Engineer: Which two sequences are we starting from?

Analyst: The target is a PaaI family thioesterase from unclassified Corynebacterium, and the binder is a three-helix minibinder of 76 residues.

Target sequence: MKPRLGSQVLETALNEQELAQLAQRDSGLSHTLGIVLTHVASDSVKGYIDIEPRHHQPMGMANGGVLCSVGETLGSVAAMAAAGAPAVGMGNSTEFLKGVTNGRVEGEAIAVHIGKSTHLWRVEMRQEGKLVATTNLRLMILREP
Starting binder sequence: DDDDDDDDDYAAFFMNSSDPRMKRVREVARRLREVRRREREVAKRGDGDGARAEAARLAAERRALLLELLALFLQN

The predicted pose of the binder on its target:
Amino acid sequence: MKPRLGSQVLETALNEQELAQLAQRDSGLSHTLGIVLTHVASDSVKGYIDIEPRHHQPMGMANGGVLCSVGETLGSVAAMAAAGAPAVGMGNSTEFLKGVTNGRVEGEAIAVHIGKSTHLWRVEMRQEGKLVATTNLRLMILREP
Amino acid sequence: DDDDDDDDDYAAFFMNSSDPRMKRVREVARRLREVRRREREVAKRGDGDGARAEAARLAAERRALLLELLALFLQN
Repeated sequence: MKPRLGSQVLETALNEQELAQLAQRDSGLSHTLGIVLTHVASDSVKGYIDIEPRHHQPMGMANGGVLCSVGETLGSVAAMAAAGAPAVGMGNSTEFLKGVTNGRVEGEAIAVHIGKSTHLWRVEMRQEGKLVATTNLRLMILREP
Repeated sequence: DDDDDDDDDYAAFFMNSSDPRMKRVREVARRLREVRRREREVAKRGDGDGARAEAARLAAERRALLLELLALFLQN
């Protein structure tokens, strides 16, 4: 397979070693919550979180803020992988469609709009194949003036 | 002219920050921009084992820098 000259950003998904390197260096909020990245490419980012009692709100379901954080993490990684530049969130709109009490929630970031200055990413979160939450994450791509 | 004054102010806040974490992010971003610029220059030359070797080195550096950028985001 010939290398692609003039390639933009991440052309092929991160390999197993690169994902492990990211996981090893993860020490912020995503690490604290237990968000795991499983696929990182320019056009798609996937991950999961295993919901446990530590994630619960007082009524015994996953705190909505935890799902917002899944959306924020996956969308931000997607924006940076696609843009080849740092990005910061400008707005996170998360809709909670079904309650989640325990178990794995899988997320996938899908591009909605890829502009030069701003991105919009949709993160769909599913449990056992059923949509439980969605995030629309708007990001600013940080480029030098 | 730039697209939006409010967005420029928000971007400037991060790009002018004295926070050490943003300093490293800016350095990685500067290197990424330079590597991508160099990749475009090498692609225009087109020929020879030297050009292909340089392109391969630049692509590897770009991938490593993107990995570092993502790691910085995830660290804090």

Engineer: Where does the binder sit, and how is that known?

Analyst: Every structure and every binding outcome here is computed by a prediction model; no assay has measured any of it. In the model, binder helix 1 lies near target strand residues Val88 to Met90 and Met140. Helix 2 faces the target's Ala83 to Pro86. Helix 3 runs along the target's Val9 to Thr12, the helix carrying Glu18, Leu22 and Arg25, and Met80.

Engineer: Is the p.Arg36Ile variant predicted to bind the target more strongly?

Analyst: No, it is predicted to bind far more weakly. Arg36, on binder helix 2, uses its side chain to hydrogen-bond the backbone of target Ala83. Isoleucine cannot make that bond, which may be why the model finds no reliable placement for the variant. The parent keeps Arg36.

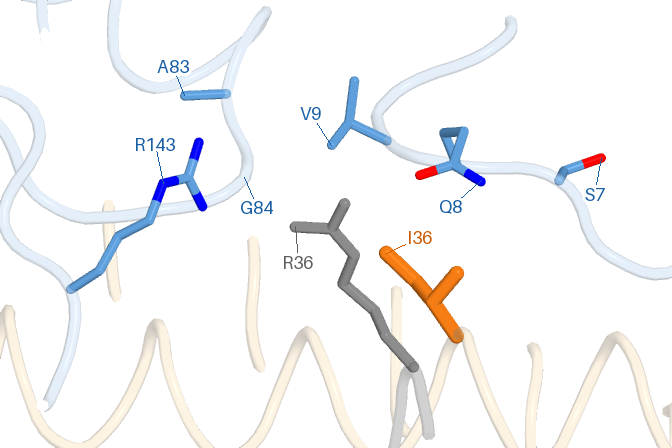
Close-up of p.Arg36Ile laid onto the parent's pose, with the old side chain gray, the new one orange and target residues Ser7, Gln8, Val9, Ala83, Gly84 and Arg143 blue. Throughout, dashed lines are the polar contacts of just the one model drawn; only those that persist from model to model count as bonds in the text.

Engineer: Does p.Tyr10Leu damage binding to the target?

Analyst: It does; predicted binding suffers badly. Tyr10, on binder helix 1, rests against target Met140 while its side chain hydrogen-bonds the backbone of Gly89. Leucine is greasy enough for the methionine but has no polar group for the bond, a likely reason the predicted complex loses its definition. Tyr10 stays in the parent.

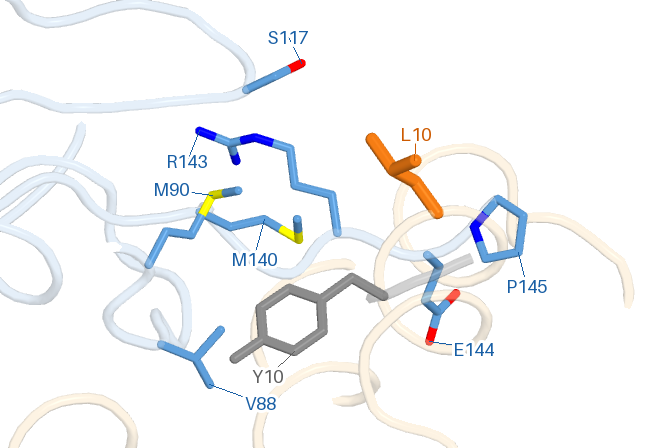
Close-up of p.Tyr10Leu laid onto the parent's pose, near target residues Val88, Met90, Ser117, Met140, Arg143, Glu144 and Pro145.

Engineer: Is p.Val25Ile likely to hurt the interaction with the target?

Analyst: Yes, the model expects it to hurt severely. Val25, on binder helix 2, sits against target Pro86. Isoleucine is just as nonpolar and only slightly larger, yet no dependable pose emerges. Tight space is possible, but the contacts don't establish it. The parent retains Val25.

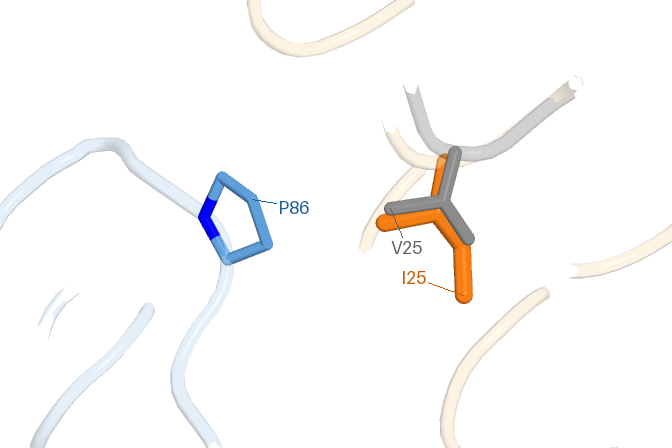
Close-up of p.Val25Ile laid onto the parent's pose, with target residue Pro86.

Engineer: What does p.Leu67His do to the interaction with the target?

Analyst: It loosens the predicted interaction drastically. Leu67, on binder helix 3, lies against target Glu18 and Leu22. Histidine is more polar and probably a poorer partner for Leu22; the model can't place this variant with confidence. Leu67 remains.

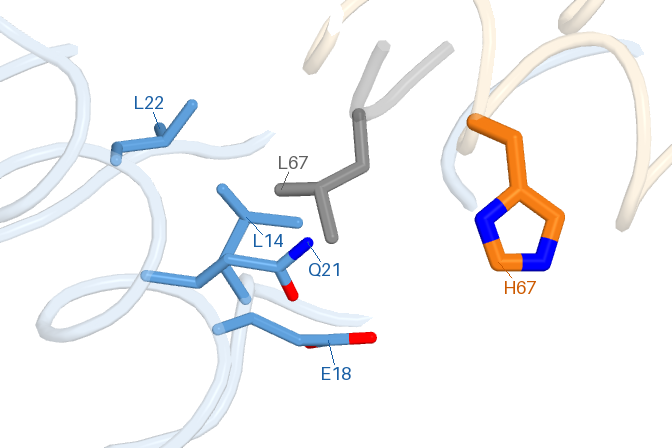
Close-up of p.Leu67His laid onto the parent's pose, near target residues Leu14, Glu18, Gln21 and Leu22.

Engineer: Back at position 10, is the p.Tyr10Met variant predicted to bind more strongly?

Analyst: No, it is predicted to bind far more weakly. Methionine is long and nonpolar, so it could plausibly meet target Met140, but like leucine it cannot replace tyrosine's side-chain hydrogen bond to the backbone of Gly89. That shared loss may explain why this pose is also unreliable. The parent is unchanged.

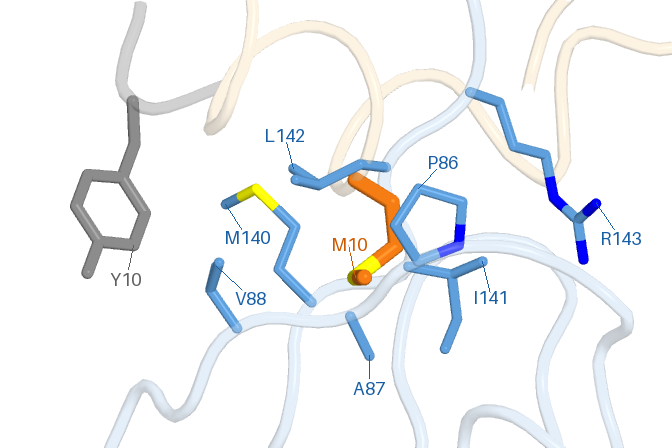
Close-up of p.Tyr10Met laid onto the parent's pose, near target residues Pro86, Ala87, Val88, Met140, Ile141, Leu142 and Arg143.

Engineer: Does p.Leu74Tyr damage binding to the target?

Analyst: It does, and the predicted damage is large. Leu74, near the end of binder helix 3, touches target Leu22 and Asp26, while its backbone hydrogen-bonds the backbones of Ser27 and Gly28. Tyrosine's much larger ring may not fit so close to the target, and the model settles on no clear arrangement. Leu74 stays.

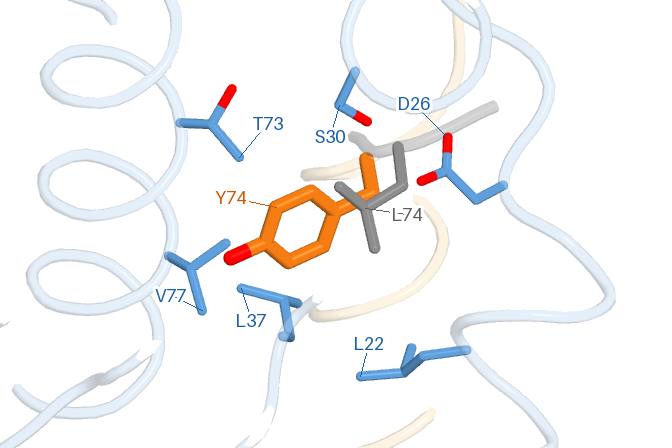
Close-up of p.Leu74Tyr laid onto the parent's pose, near target residues Leu22, Asp26, Ser30, Leu37, Thr73 and Val77.

Engineer: Is p.Phe73Met likely to hurt the interaction?

Analyst: No, it is predicted to help. Phe73, on binder helix 3, touches target Ser76, Val77 and Met80; Met73 keeps only Met80. Elsewhere, binder Arg62 gains contact with target Val9, while binder Asp7 loses Met140. This mixed exchange doesn't explain the gain, though methionine does preserve a nonpolar contact. The replacement is carried forward, so the parent now has Met73.

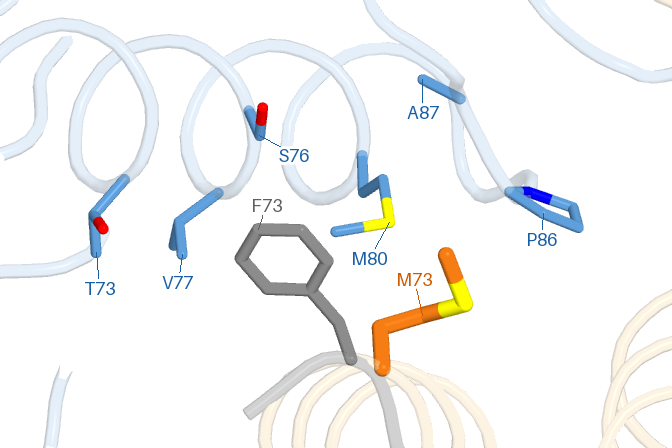
Close-up of p.Phe73Met, with target residues Thr73, Ser76, Val77, Met80, Pro86 and Ala87.

Engineer: With Met73 in place, what does p.Leu72Asn do to the interaction?

Analyst: It loosens the predicted interaction greatly. Leu72, on binder helix 3, only grazes target Arg25, so the parent's contacts don't explain so large a loss. Asparagine swaps a nonpolar side chain for a polar one, and the model then has no firm pose to offer. The parent keeps Leu72.

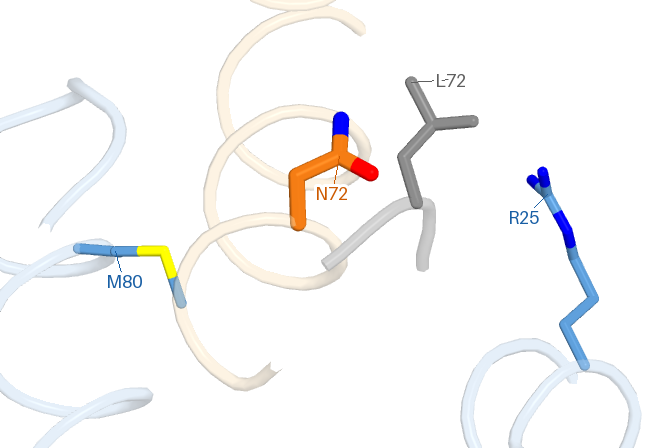
Close-up of p.Leu72Asn laid onto the parent's pose, near target residues Arg25 and Met80.

Engineer: Is the p.Arg36Glu variant predicted to bind more strongly?

Analyst: No, it is predicted to bind far more weakly. Arg36 hydrogen-bonds the backbone of target Ala83, although it also sits near the like-charged Arg143. Glutamate would remove that repulsion, yet the pose becomes untrustworthy. As with isoleucine, losing arginine's bond to Ala83 is the likelier problem. Arg36 remains in the parent.

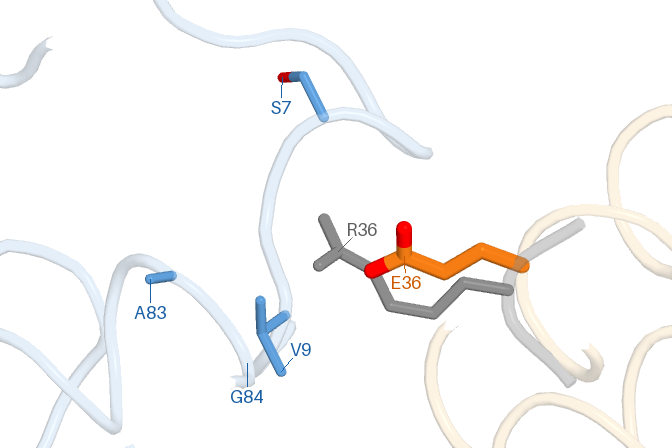
Close-up of p.Arg36Glu laid onto the parent's pose, near target residues Ser7, Val9, Ala83 and Gly84.

Engineer: Does p.Tyr10Asn damage binding to the target?

Analyst: It does, severely, according to the prediction. In this parent's model, Tyr10 makes only light contact with target Val88 and Gly89. Asparagine is polar, unlike leucine and methionine, but it is small and lacks the aromatic ring. No convincing pose results, so polarity alone probably isn't enough here. Tyr10 is kept.

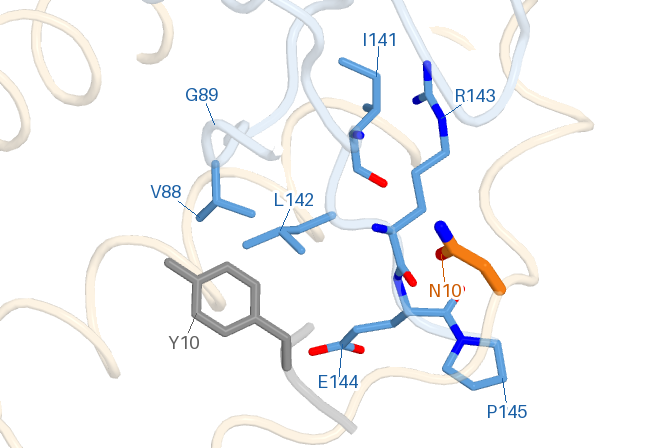
Close-up of p.Tyr10Asn laid onto the parent's pose, near target residues Val88, Gly89, Ile141, Leu142, Arg143, Glu144 and Pro145.

Engineer: Is p.Ala11Arg likely to hurt the interaction?

Analyst: No, it is predicted to improve it. Ala11, on binder helix 1, touches target Met140. Arg11 keeps that contact and adds a side-chain hydrogen bond to the backbone of Ile141. The longer, polar side chain probably helps through that extra bond. The replacement is adopted, giving a parent with Arg11 and Met73.

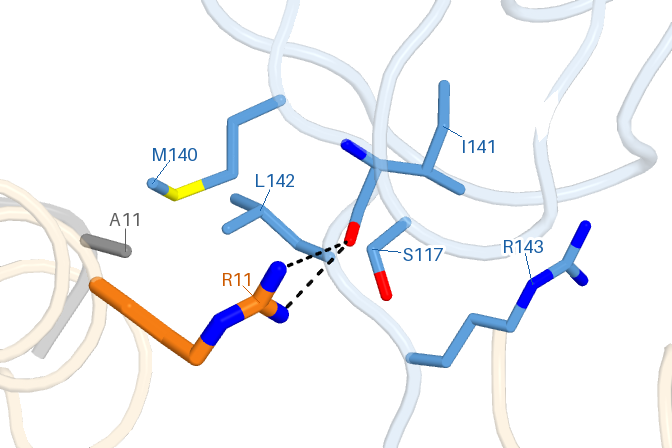
Close-up of p.Ala11Arg, with target residues Ser117, Met140, Ile141, Leu142 and Arg143.

Engineer: Using that parent, what does p.Leu67Trp do to the interaction?

Analyst: It loosens the predicted interaction markedly. Leu67 touches target Glu18, Gln21 and Leu22. Trp67 keeps all three, adds Arg25 and hydrogen-bonds the backbone of Glu18. However, binder Leu66 loses Val9, and binder Glu68 loses its salt bridge with Arg25. Tryptophan's bulk may disturb these neighbors, outweighing its own contacts. Leu67 stays.

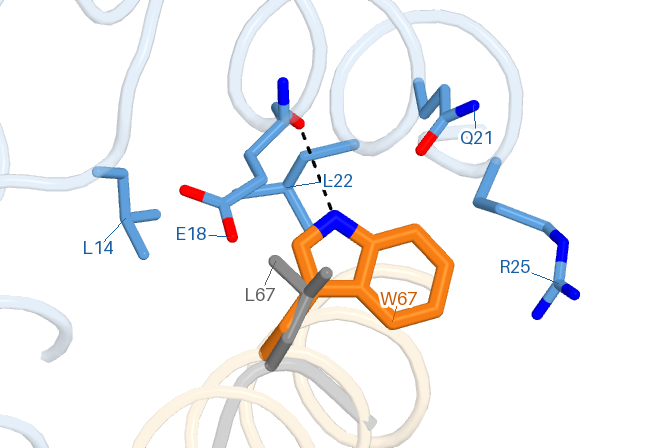
Close-up of p.Leu67Trp, with target residues Leu14, Glu18, Gln21, Leu22 and Arg25.

Engineer: Is the p.Met15Leu variant predicted to bind more strongly?

Analyst: No, its predicted binding is comparable. Met15, at the end of binder helix 1, rests against target Leu142 and Glu144. Leu15 makes only faint contact with Leu142, Arg143 and Glu144, while binder Arg30 gains contact with Glu144. Both side chains are nonpolar, which may be why the change matters little. The parent keeps Met15.

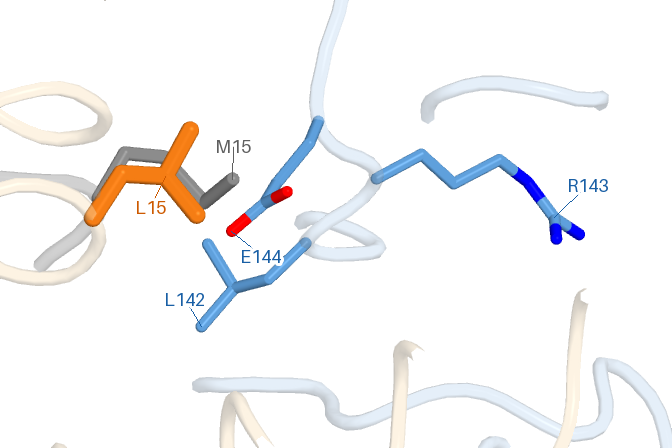
Close-up of p.Met15Leu, with target residues Leu142, Arg143 and Glu144.

Engineer: Does p.Gln75Asn damage binding to the target?

Analyst: It doesn't; predicted binding is stable. Gln75, in the loop after binder helix 3, lightly touches target Arg25, Ser27 and Gly28. Asn75's side chain hydrogen-bonds Ser27 and the backbones of Arg25 and Ser27. Binder Met73 gains Pro86, but Leu74 loses Asp26, which may offset some of the benefit. Gln75 is retained.

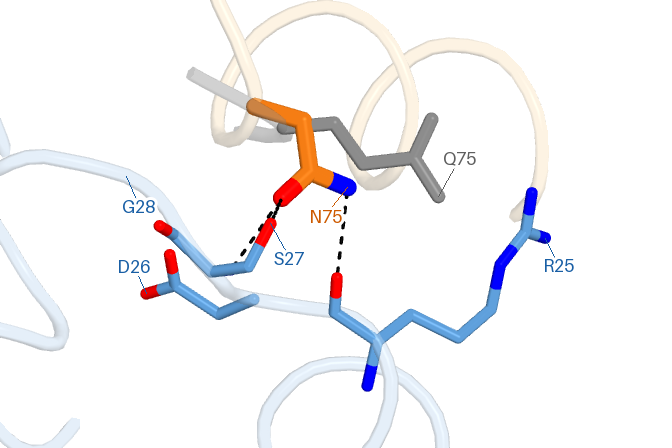
Close-up of p.Gln75Asn, with target residues Arg25, Asp26, Ser27 and Gly28.

Engineer: Is p.Arg63Tyr likely to hurt the interaction?

Analyst: No, the interaction is predicted to stay about the same. Arg63, on binder helix 3, touches target Leu10, hydrogen-bonds Thr12 and the backbones of Thr12 and Ala13, and forms a salt bridge with Glu18. Tyr63 gives up the salt bridge and the Ala13 bond, but keeps Leu10 and both Thr12 bonds and gains one to the backbone of Glu11. Those polar contacts probably compensate. The parent keeps Arg63.

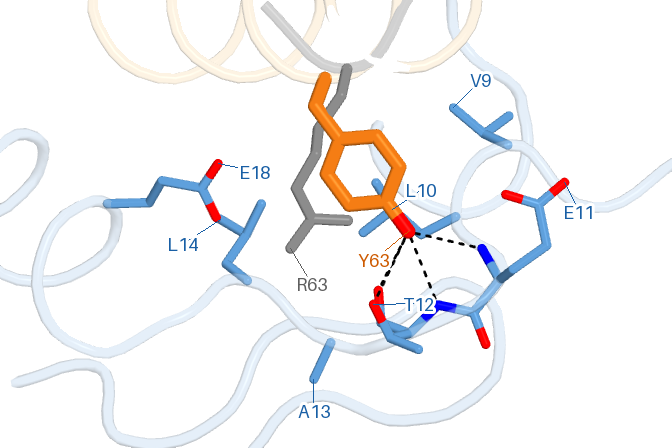
Close-up of p.Arg63Tyr, with target residues Val9, Leu10, Glu11, Thr12, Ala13, Leu14 and Glu18.

Engineer: What does p.Arg62Lys do to the interaction?

Analyst: Nothing notable; the interaction is predicted to hold. Arg62, on binder helix 3, touches target Val9, hydrogen-bonds its backbone and forms a salt bridge with Glu11. Lys62 keeps only the Val9 contact. Its positive charge is unchanged, but the contacts don't show why losing both polar links costs so little. Arg62 stays.

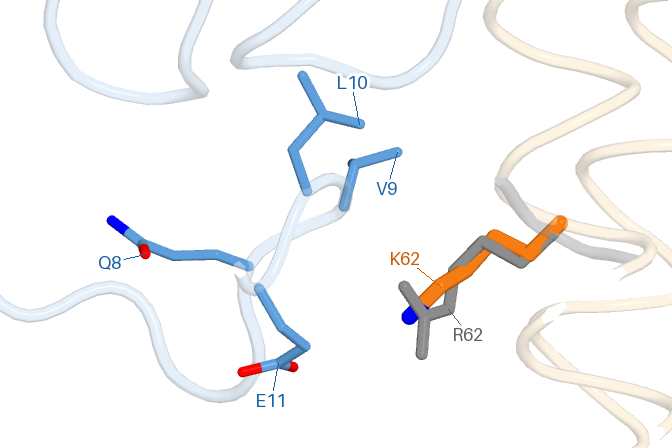
Close-up of p.Arg62Lys, with target residues Gln8, Val9, Leu10 and Glu11.

Engineer: Which design is best overall?

Analyst: The best is the parent carrying p.Ala11Arg + p.Phe73Met, predicted to bind far more strongly than the starting design.

Final binder sequence: DDDDDDDDDYRAFFMNSSDPRMKRVREVARRLREVRRREREVAKRGDGDGARAEAARLAAERRALLLELLALMLQN

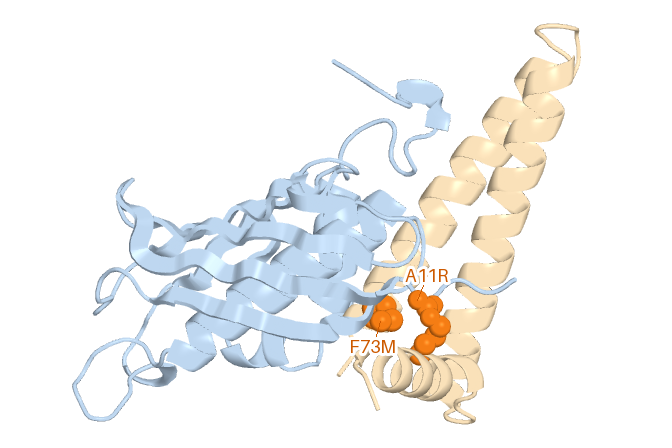
The whole final complex, with the target pale blue, the binder pale orange and the side chains that differ from the start shown as orange spheres.

Engineer: What does this target want from a binder?

Analyst: On helix 1, the predictions favor tyrosine at position 10, combining an aromatic ring with a polar group beside Gly89 and Met140; leucine, methionine and asparagine each fall short. At position 11, a long side chain that can hydrogen-bond the backbone of Ile141 is favored over alanine.

On helix 2, they favor arginine at 36, bonding the backbone of Ala83, and valine at 25 against Pro86. Avoid isoleucine or glutamate at 36, and don't assume that even isoleucine is a harmless substitute at 25.

On helix 3, leucine is favored at 67 and 74, where the target's Leu22 offers a nonpolar surface. Avoid histidine or tryptophan at 67 and tyrosine at 74. Methionine is preferred to phenylalanine at 73, and leucine to asparagine at 72, though the contacts explain neither preference.

Positions 15, 62, 63 and 75 tolerate the single replacements tried, so they look like less critical places. The broader lesson is to match size and polarity together: added contacts don't guarantee better predicted binding, as tryptophan at 67 shows.